Mutations in a minibinder directed at a Photobacterium leucine-rich repeat protein

The surface covered by the binder was a helical stretch of a Photobacterium leucine-rich repeat protein, lined with tyrosine, leucine and isoleucine side chains, together with the polar loop that follows it. All structures and binding outcomes were predicted by computer, and none was measured.

Target sequence: MTNFFSYNPLKIKYKALFLLLFLQTTHVAYANQYISELKLLNYTDSYGNVSLRNAKNLTLPDPMLVTGNLDLENSRIQRLPKKLTVTGSLNLAYSDVTELPRLLNVGGHINLAHSKITNLTNGLQVKSDLSLMGTQLTTLPPYLYVGGNLYLANTAIKELSTFLVVEGNVYLGGAPVQSIPEKATIRGNIYQ

Starting 94-residue minibinder: SEEQRNIRRRLKKIKRILLDIVKRMMAGEDVSSEELYDVIEEQLDQVQEEVYDLEEDDPELEDMLAMQQRILQQLRSGNATQEDLQKMADMLES

Co-folded model of the target and the binder:
């Protein structure tokens, strides 16, 4: 009769095969990451600015670090890296981006004007200006922080979000904002 | 000068990637691929054209380029020992 905790060599064989497959996929991921980083050098200037204007199908490294500005204006890139750090400003104007990275750090402005953005993450913090001009957004996320001006022209936003903080001005530009939550803080002016 | 600064930035980035590859291989990871080595070579070839187009010679940039080209050749051979990898890391860190 077998011992109380019998050994199953077939189950161990499958676990070893799964581990081998897992190790193979991690090695391919490292090579692909290096390849993506190296190809990005073709779009990076001497100050660390990355220009991918009008880009079609370029695989971006993940994580991605840009030591200057990142310009993705009019690009067809729909998926940004899960972790994106941009020391300067992030320009996504006229891009096909539908969502921002979950781990996003931008030192300057974020321009989403005329992008295909469908939502913003709760508690998004923008250290300078945020432009949402010409987007299809109808709401702002709660706890949105904008360290500069907030531009909402040509949006369908009907109310500013709960616990919104804008350190600069809010430019509505015809946005149909009907109410400002009591907990919102706008340190500058609200312009129609 | 602007051209030299841009060349130095590109060589520094390639150096960092080469060093990371070497250190991973020293740790027993196989991160090699022909595509990866081809892309590194493409970047070094572009740098080579730019270095030789400079109005004045820059021996420091020429040495950096030659060192990285040699390391790439050694990695592609598939015959680098742990001792070889350590020498490559020392060269890249110096």
């Amino acid at each position: 009769m077998t011992n109380f905790f019998s050994y199953n060599p077939l189950k161990i064989k499958y676990k070893a095969l799964f581990l081998l497959l897992f190790l193979q996929t991690t090695h391919v991921a490292y090579a692909n990451q290096y390849i993506s980083e190296l190809k990005l050098l073709n779009y990076t200037d001497s100050y660390g600015n990355v220009s991918l204007r009008n880009a079609k199908n370029l695989t971006l490294p993940d994580p991605m670090l840009v030591t200057g500005n990142l310009d993705l204006e009019n690009s067809r890139i729909q998926r940004l890296p899960k972790k994106l750090t941009v020391t300067g400003s992030l320009n996504l104007a006229y891009s096909d981006v539908t969502e921002l990275p979950r781990l996003l750090n931008v030192g300057g402005h974020i321009n989403l004007a005329h992008s295909k953005i469908t939502n913003l993450t709760n508690g998004l913090q923008v250290k300078s200006d945020l432009s949402l001009m010409g987007t299809q957004l109808t709401t702002l996320p709660p706890y949105l922080y904008v360290g500069g001006n907030l531009y909402l022209a040509n949006t369908a936003i009907k109310e500013l979000s709960t616990f919104l903080v804008v350190e600069g001005n809010v430019y509505l530009g015809g946005a149909p904002v009907q109410s400002i939550p009591e907990k919102a803080t706008i340190r500058g002016n609200i312009y129609q | 000068s602007e051209e030299q600064r841009n060349i130095r930035r590109r060589l520094k980035k390639i150096k960092r990637i080469l060093l990371d590859i070497v250190k991973r291989m020293m740790a027993g990871e196989d991160v090699s691929s022909e595509e990866l080595y081809d892309v590194i070579e493409e970047q070094l070839d572009q740098v080579q054209e730019e270095v030789y187009d400079l109005e004045e010679d820059d021996p420091e940039l020429e040495d950096m380029l030659a060192m990285q080209q040699r390391i790439l050749q050694q990695l592609r051979s598939g015959n680098a020992t742990q001792e070889d990898l350590q020498k490559m890391a020392d060269m890249l860190e110096s």

The binder's Ile17 and Ile21 in helix 1, with Leu36, Val39 and Ile40 in helix 2, covered a hydrophobic patch around target Tyr34, Ile35 and Leu38. The start of helix 1 reached the target loop at Thr44 to Tyr47. Each round applied mutations to the incumbent, the best binder design so far.

Round 1 combined glutamate 2 to aspartate with glutamine 69 to methionine, and the variant ranked far worse. In helix 1, Glu2 had hydrogen-bonded to target Ser46 and Tyr47, whereas Gln69 in helix 3 had no stable contact. The variant could not be placed reliably on the target, leaving the cause unclear.

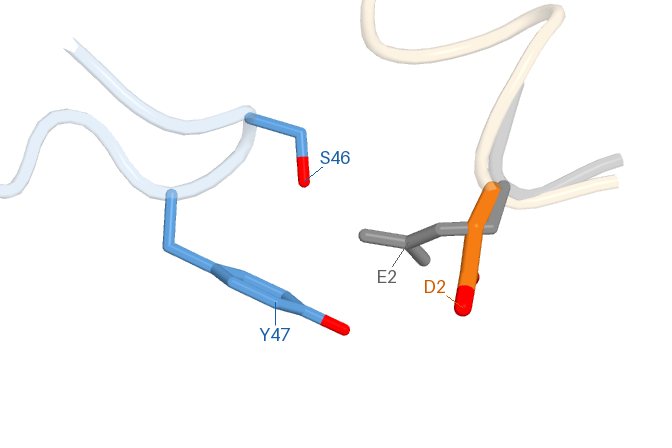
Glutamate 2 to aspartate, overlaid on the earlier pose, with the old side chain gray, the new one orange and target Ser46 and Tyr47 blue. The close-ups each come from a single predicted structure, whose polar contacts are dashed; the text goes by what most predictions agree on, which may be fewer bonds.

Round 2 paired glutamate 2 to aspartate with aspartate 20 to serine, and the predicted effect was neutral. The shorter Asp2 only grazed target Ser46 and Tyr47, while Ser20 in helix 1 preserved the hydrogen bond and packing with target Tyr34. Asp2 alone therefore seemed unlikely to explain round 1.

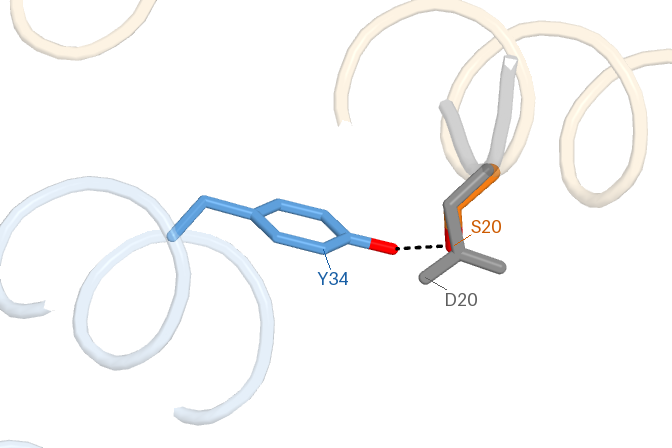
Aspartate 20 to serine beside target Tyr34.

In round 3, aspartate 20 to tyrosine and valine 39 to isoleucine gave a much poorer predicted binder. Asp20 had bonded to target Tyr34, and Val39 had nestled against target Ile35, Leu38 and Lys39. No dependable binding arrangement emerged; either larger side chain may have crowded the interface.

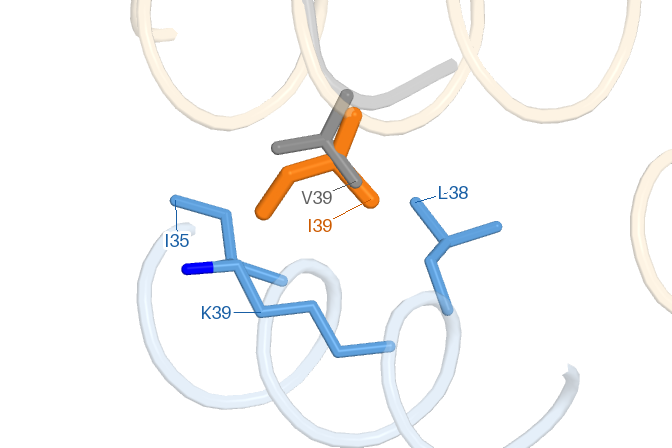
Valine 39 to isoleucine, overlaid on the earlier pose, with target Ile35, Leu38 and Lys39.

Round 4 introduced glutamate 2 to aspartate and aspartate 20 to glutamate, and the modelled interface improved. Asp2 again gave up its hydrogen bonds, while Glu20 kept both kinds of contact with target Tyr34. Only position 20 differed from round 2, hinting that glutamate's longer reach helped. This variant became the incumbent.

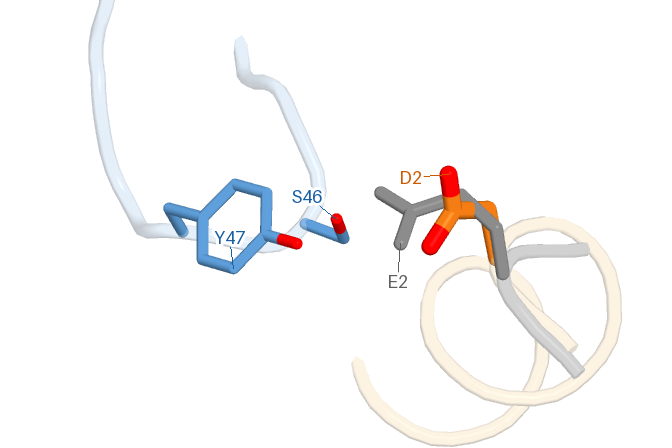
Glutamate 2 to aspartate beside target Ser46 and Tyr47.

With isoleucine 17 to tryptophan and glutamate 35 to phenylalanine in round 5, the modelled interface deteriorated sharply. Ile17 had rested on target Tyr34 and Leu38, and Glu35 of helix 2 on target Ile35. Bulky rings may not have fitted, but the variant's position was uncertain and neither mutation was isolated.

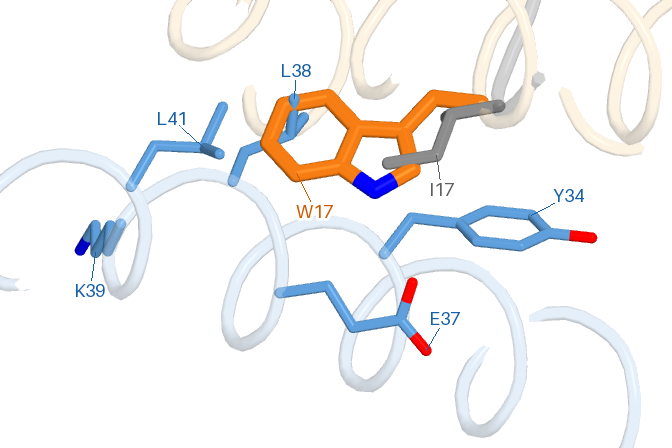
Isoleucine 17 to tryptophan, overlaid on the earlier pose, with target Tyr34, Glu37, Leu38, Lys39 and Leu41.

Round 6 changed arginine 5 to valine and leucine 36 to histidine, and the modelled interaction became much weaker. Arg5 in helix 1 had touched target Ser46 and bonded to Tyr47, while Leu36 had covered target Ala31, Tyr34 and Ile35. The binder shifted, and neither replacement held a contact. A polar histidine in the hydrophobic patch or the loss of arginine's reach could each have been responsible.

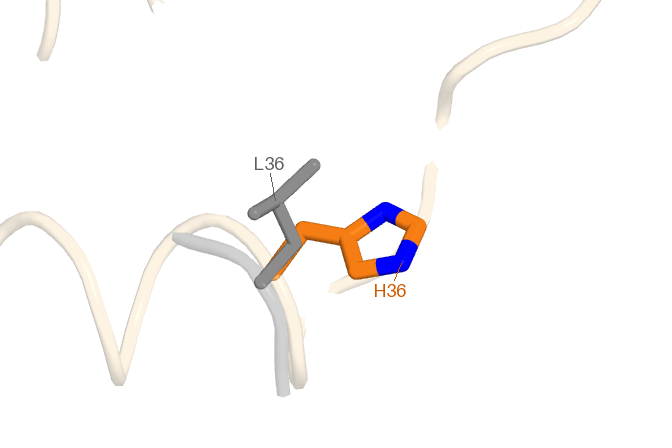
Leucine 36 to histidine, with the old binder overlaid on the new pose.

Round 7, glutamate 20 to aspartate with serine 77 to alanine, ranked about level with the incumbent. Asp20 still lay against target Tyr34 but lacked the hydrogen bond, and position 77 in helix 3 stayed out of steady contact. This weakened the case for a specific advantage of Glu20.

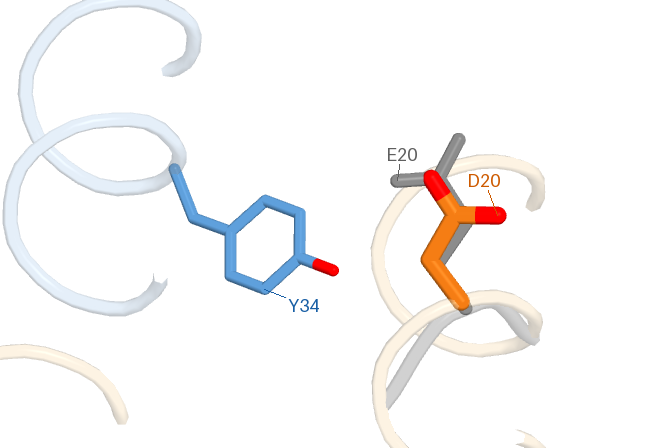
Glutamate 20 to aspartate beside target Tyr34.

For isoleucine 17 to methionine and arginine 24 to aspartate in round 8, the predicted effect was strongly negative. Arg24 in helix 1 had hydrogen-bonded to target Tyr30 and Tyr34. Aspartate may have been too short to span them, or flexible methionine may have fitted target Tyr34 and Leu38 less snugly. There was no trustworthy pose to settle the matter.

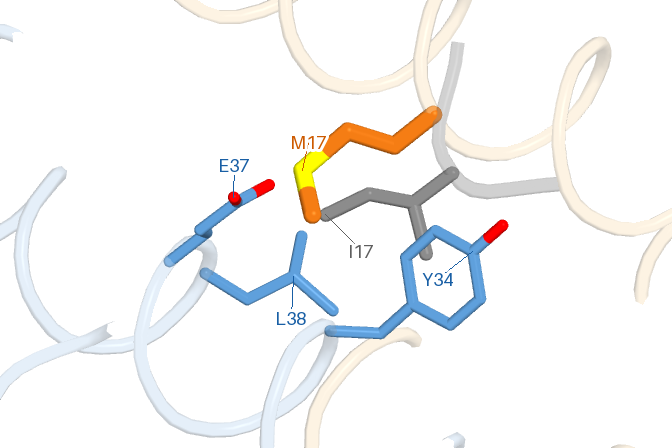
Isoleucine 17 to methionine with target Tyr34, Glu37 and Leu38.

In round 9, glutamate 29 to arginine and aspartate 30 to isoleucine, both in the loop after helix 1, left predicted binding essentially unchanged. Position 29 lost its faint contacts, while Ile30 kept a backbone hydrogen bond to target His27 and added packing there. That gain may have been offset by contacts lost between target Tyr34 and binder Glu20, Ile21 and Arg24.

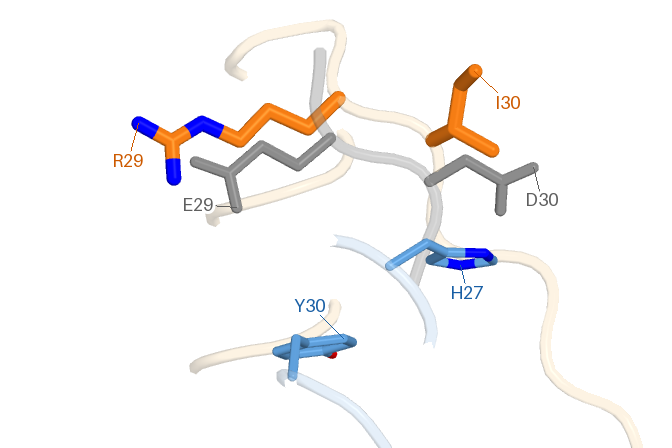
Aspartate 30 to isoleucine and glutamate 29 to arginine with target His27 and Tyr30.

Round 10 tested glutamate 20 to serine and glutamate 29 to glycine, with little change in rank. Serine's hydroxyl evidently sufficed to keep the bond to target Tyr34, and Gly29 replaced a residue that had scarcely reached the target. A salt bridge between binder Arg16 and target Glu37 disappeared without obvious net cost.

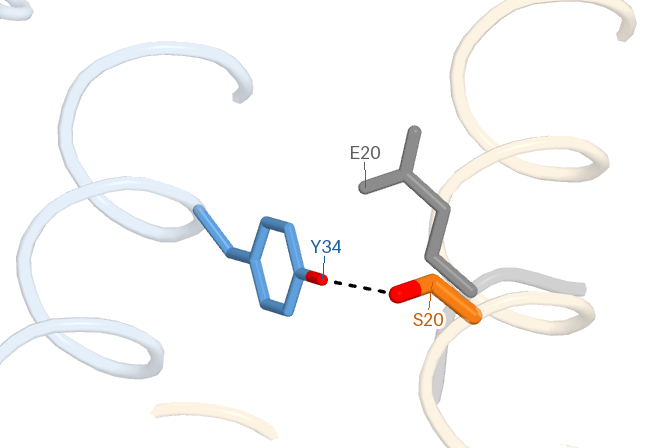
Glutamate 20 to serine beside target Tyr34.

Aspartate 2 to threonine and arginine 10 to leucine made the round 11 variant a far poorer predicted binder. In helix 1, Asp2 had only brushed target Ser46 and Tyr47, as had Arg10 target Leu41 and Asn42. Such marginal contacts did not explain why the variant lacked a reliable placement.

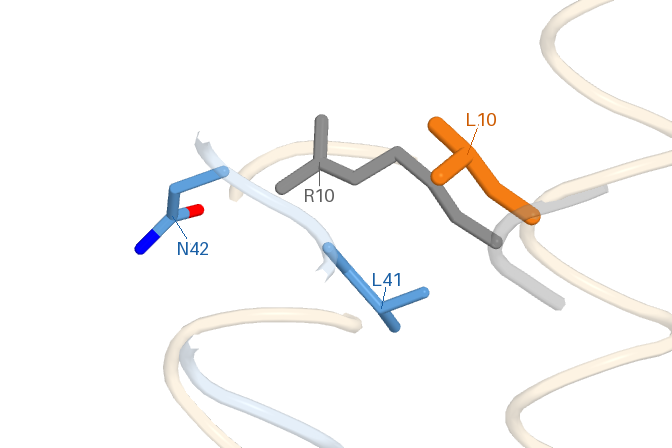
Arginine 10 to leucine with target Leu41 and Asn42.

After lysine 13 to methionine and arginine 24 to glutamate in round 12, the modelled interaction was about as strong as before. Met13 in helix 1 retained packing on target Leu41 but not Glu37. Glu24 bonded to target Tyr34 but let go of Tyr30, suggesting that a positive charge was dispensable here.

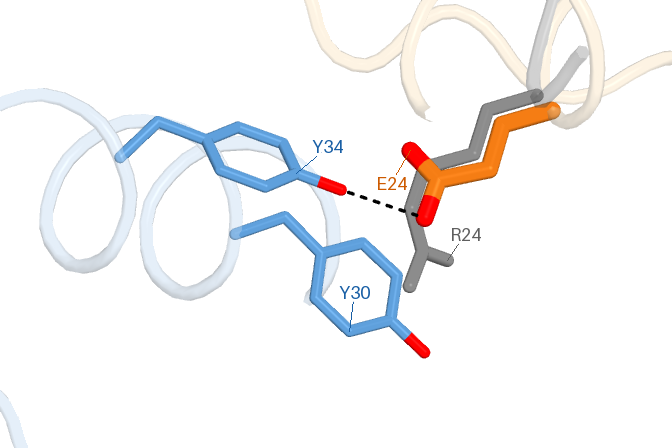
Arginine 24 to glutamate with target Tyr30 and Tyr34.

Round 13 brought glutamate 35 to aspartate and leucine 36 to phenylalanine, and the design ranked much worse. Both original residues had lain against target Ile35, and no credible complex was obtained without them. Together with round 6, this suggested a close fit around binder Leu36, although it was never mutated alone.

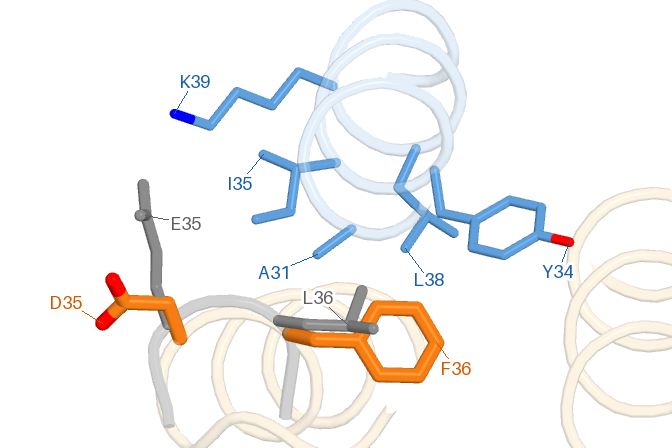
Leucine 36 to phenylalanine and glutamate 35 to aspartate with target Ala31, Tyr34, Ile35, Leu38 and Lys39.

In round 14, lysine 13 to valine and glutamate 29 to methionine had a positive predicted effect. Val13 kept contact with target Leu41, and Met29 settled against target His27 and Tyr30, which glutamate had hardly reached. Nonpolar side chains plausibly suited the leucine and the rings better than charged ones, though their contributions could not be separated. Both were carried forward.

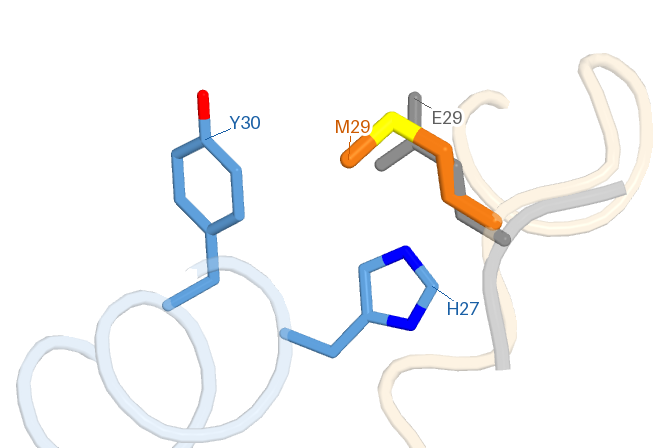
Glutamate 29 to methionine with target His27 and Tyr30.

Round 15 changed asparagine 6 to leucine and isoleucine 71 to valine, and the modelled interaction grew stronger. In helix 1, Leu6 extended asparagine's contact with target Ser46 to Asp45. Binder Asp2 and Arg9 gained hydrogen bonds to target Ser46, and Arg9 also met target Gly48. Val71 in helix 3 made no lasting contact, so better seating on the loop was the likelier, though unproven, explanation. Both mutations joined the incumbent.

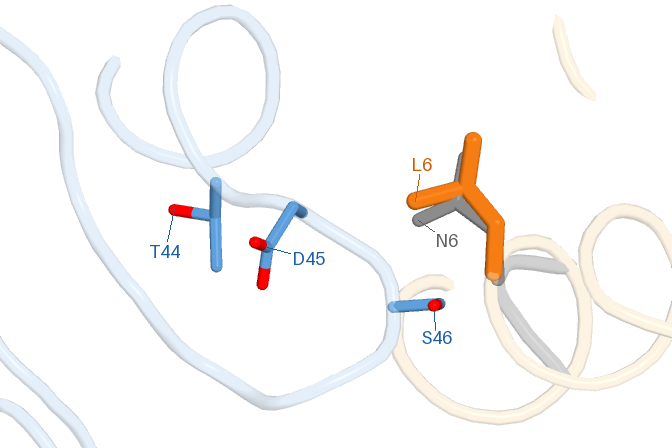
Asparagine 6 to leucine with target Thr44, Asp45 and Ser46.

With arginine 9 to lysine and arginine 24 to glutamate in round 16, the modelled interface deteriorated greatly. Arg9 had bonded to the target's Ser46 backbone and Thr67, whereas Lys9 merely leaned on Ser46. Glu24 behaved as in round 12, where it was tolerated. The likelier cause was thus the loss of Arg9's guanidinium group, which can bridge several acceptors.

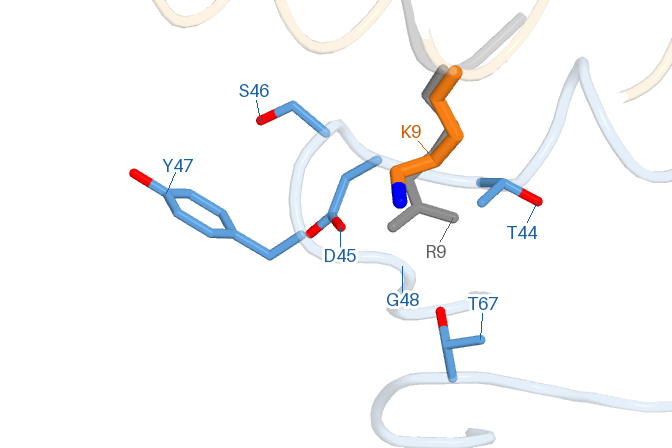
Arginine 9 to lysine with target Thr44 to Gly48 and Thr67.

Round 17 combined arginine 24 to leucine with aspartate 53 to alanine and yielded a comparable predicted binder. Leu24 lay against target Tyr30 and Tyr34, with hydrophobic contact apparently compensating for the lost hydrogen bonds. Position 53 in helix 2 had no steady partner before or after.

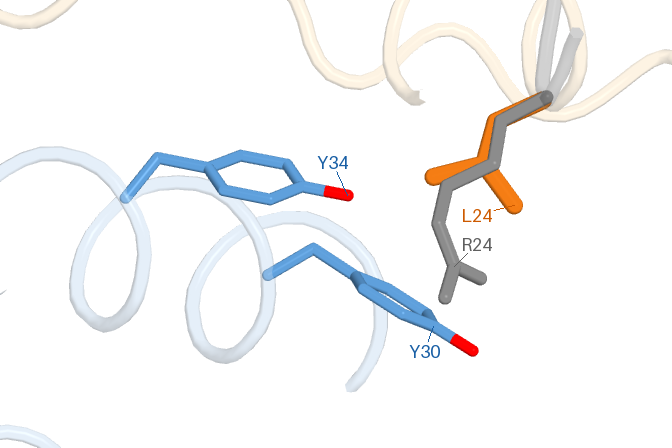
Arginine 24 to leucine with target Tyr30 and Tyr34.

In round 18, valine 31 to methionine and methionine 91 to alanine hardly altered the ranking. Loop residue 31 exchanged packing on target Tyr30 for Tyr34, perhaps an even trade, and binder Arg10 gained contact with target Leu41. Position 91 in helix 4 remained uninvolved.

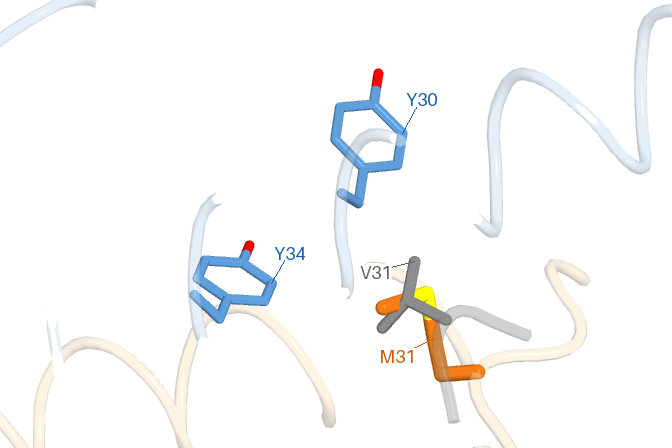
Valine 31 to methionine with target Tyr30 and Tyr34.

The best design overall came from round 15 and carried Asp2, Leu6, Val13, Glu20, Met29 and Val71. It ranked far better than the starting design, and its interface was predicted with confidence.

Final sequence: SDEQRLIRRRLKVIKRILLEIVKRMMAGMDVSSEELYDVIEEQLDQVQEEVYDLEEDDPELEDMLAMQQRVLQQLRSGNATQEDLQKMADMLES

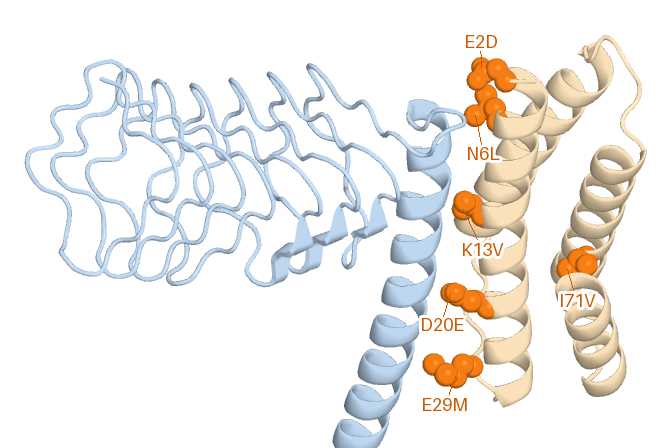
The final complex, with the target pale blue, the binder pale orange and side chains that differ from the start as orange spheres.

The predictions favored an aliphatic core of binder Ile17, Ile21, Leu36, Val39 and Ile40 over target Tyr34, Ile35 and Leu38, bordered by hydrogen bonds from binder Gln43. Against the target loop they favored arginine at position 9, with Arg5 and a nonpolar Leu6 alongside. Nonpolar residues at 13 and 29, facing target Leu41 and Tyr30, were favored as a pair. Binder position 20 accepted glutamate, aspartate or serine, and position 24 arginine, glutamate or leucine. The predictions argued against replacing Ile17, Leu36 or Val39, and against Lys9, Tyr20, Asp24 or changes at 35 in the binder, although each warning rested on paired mutations.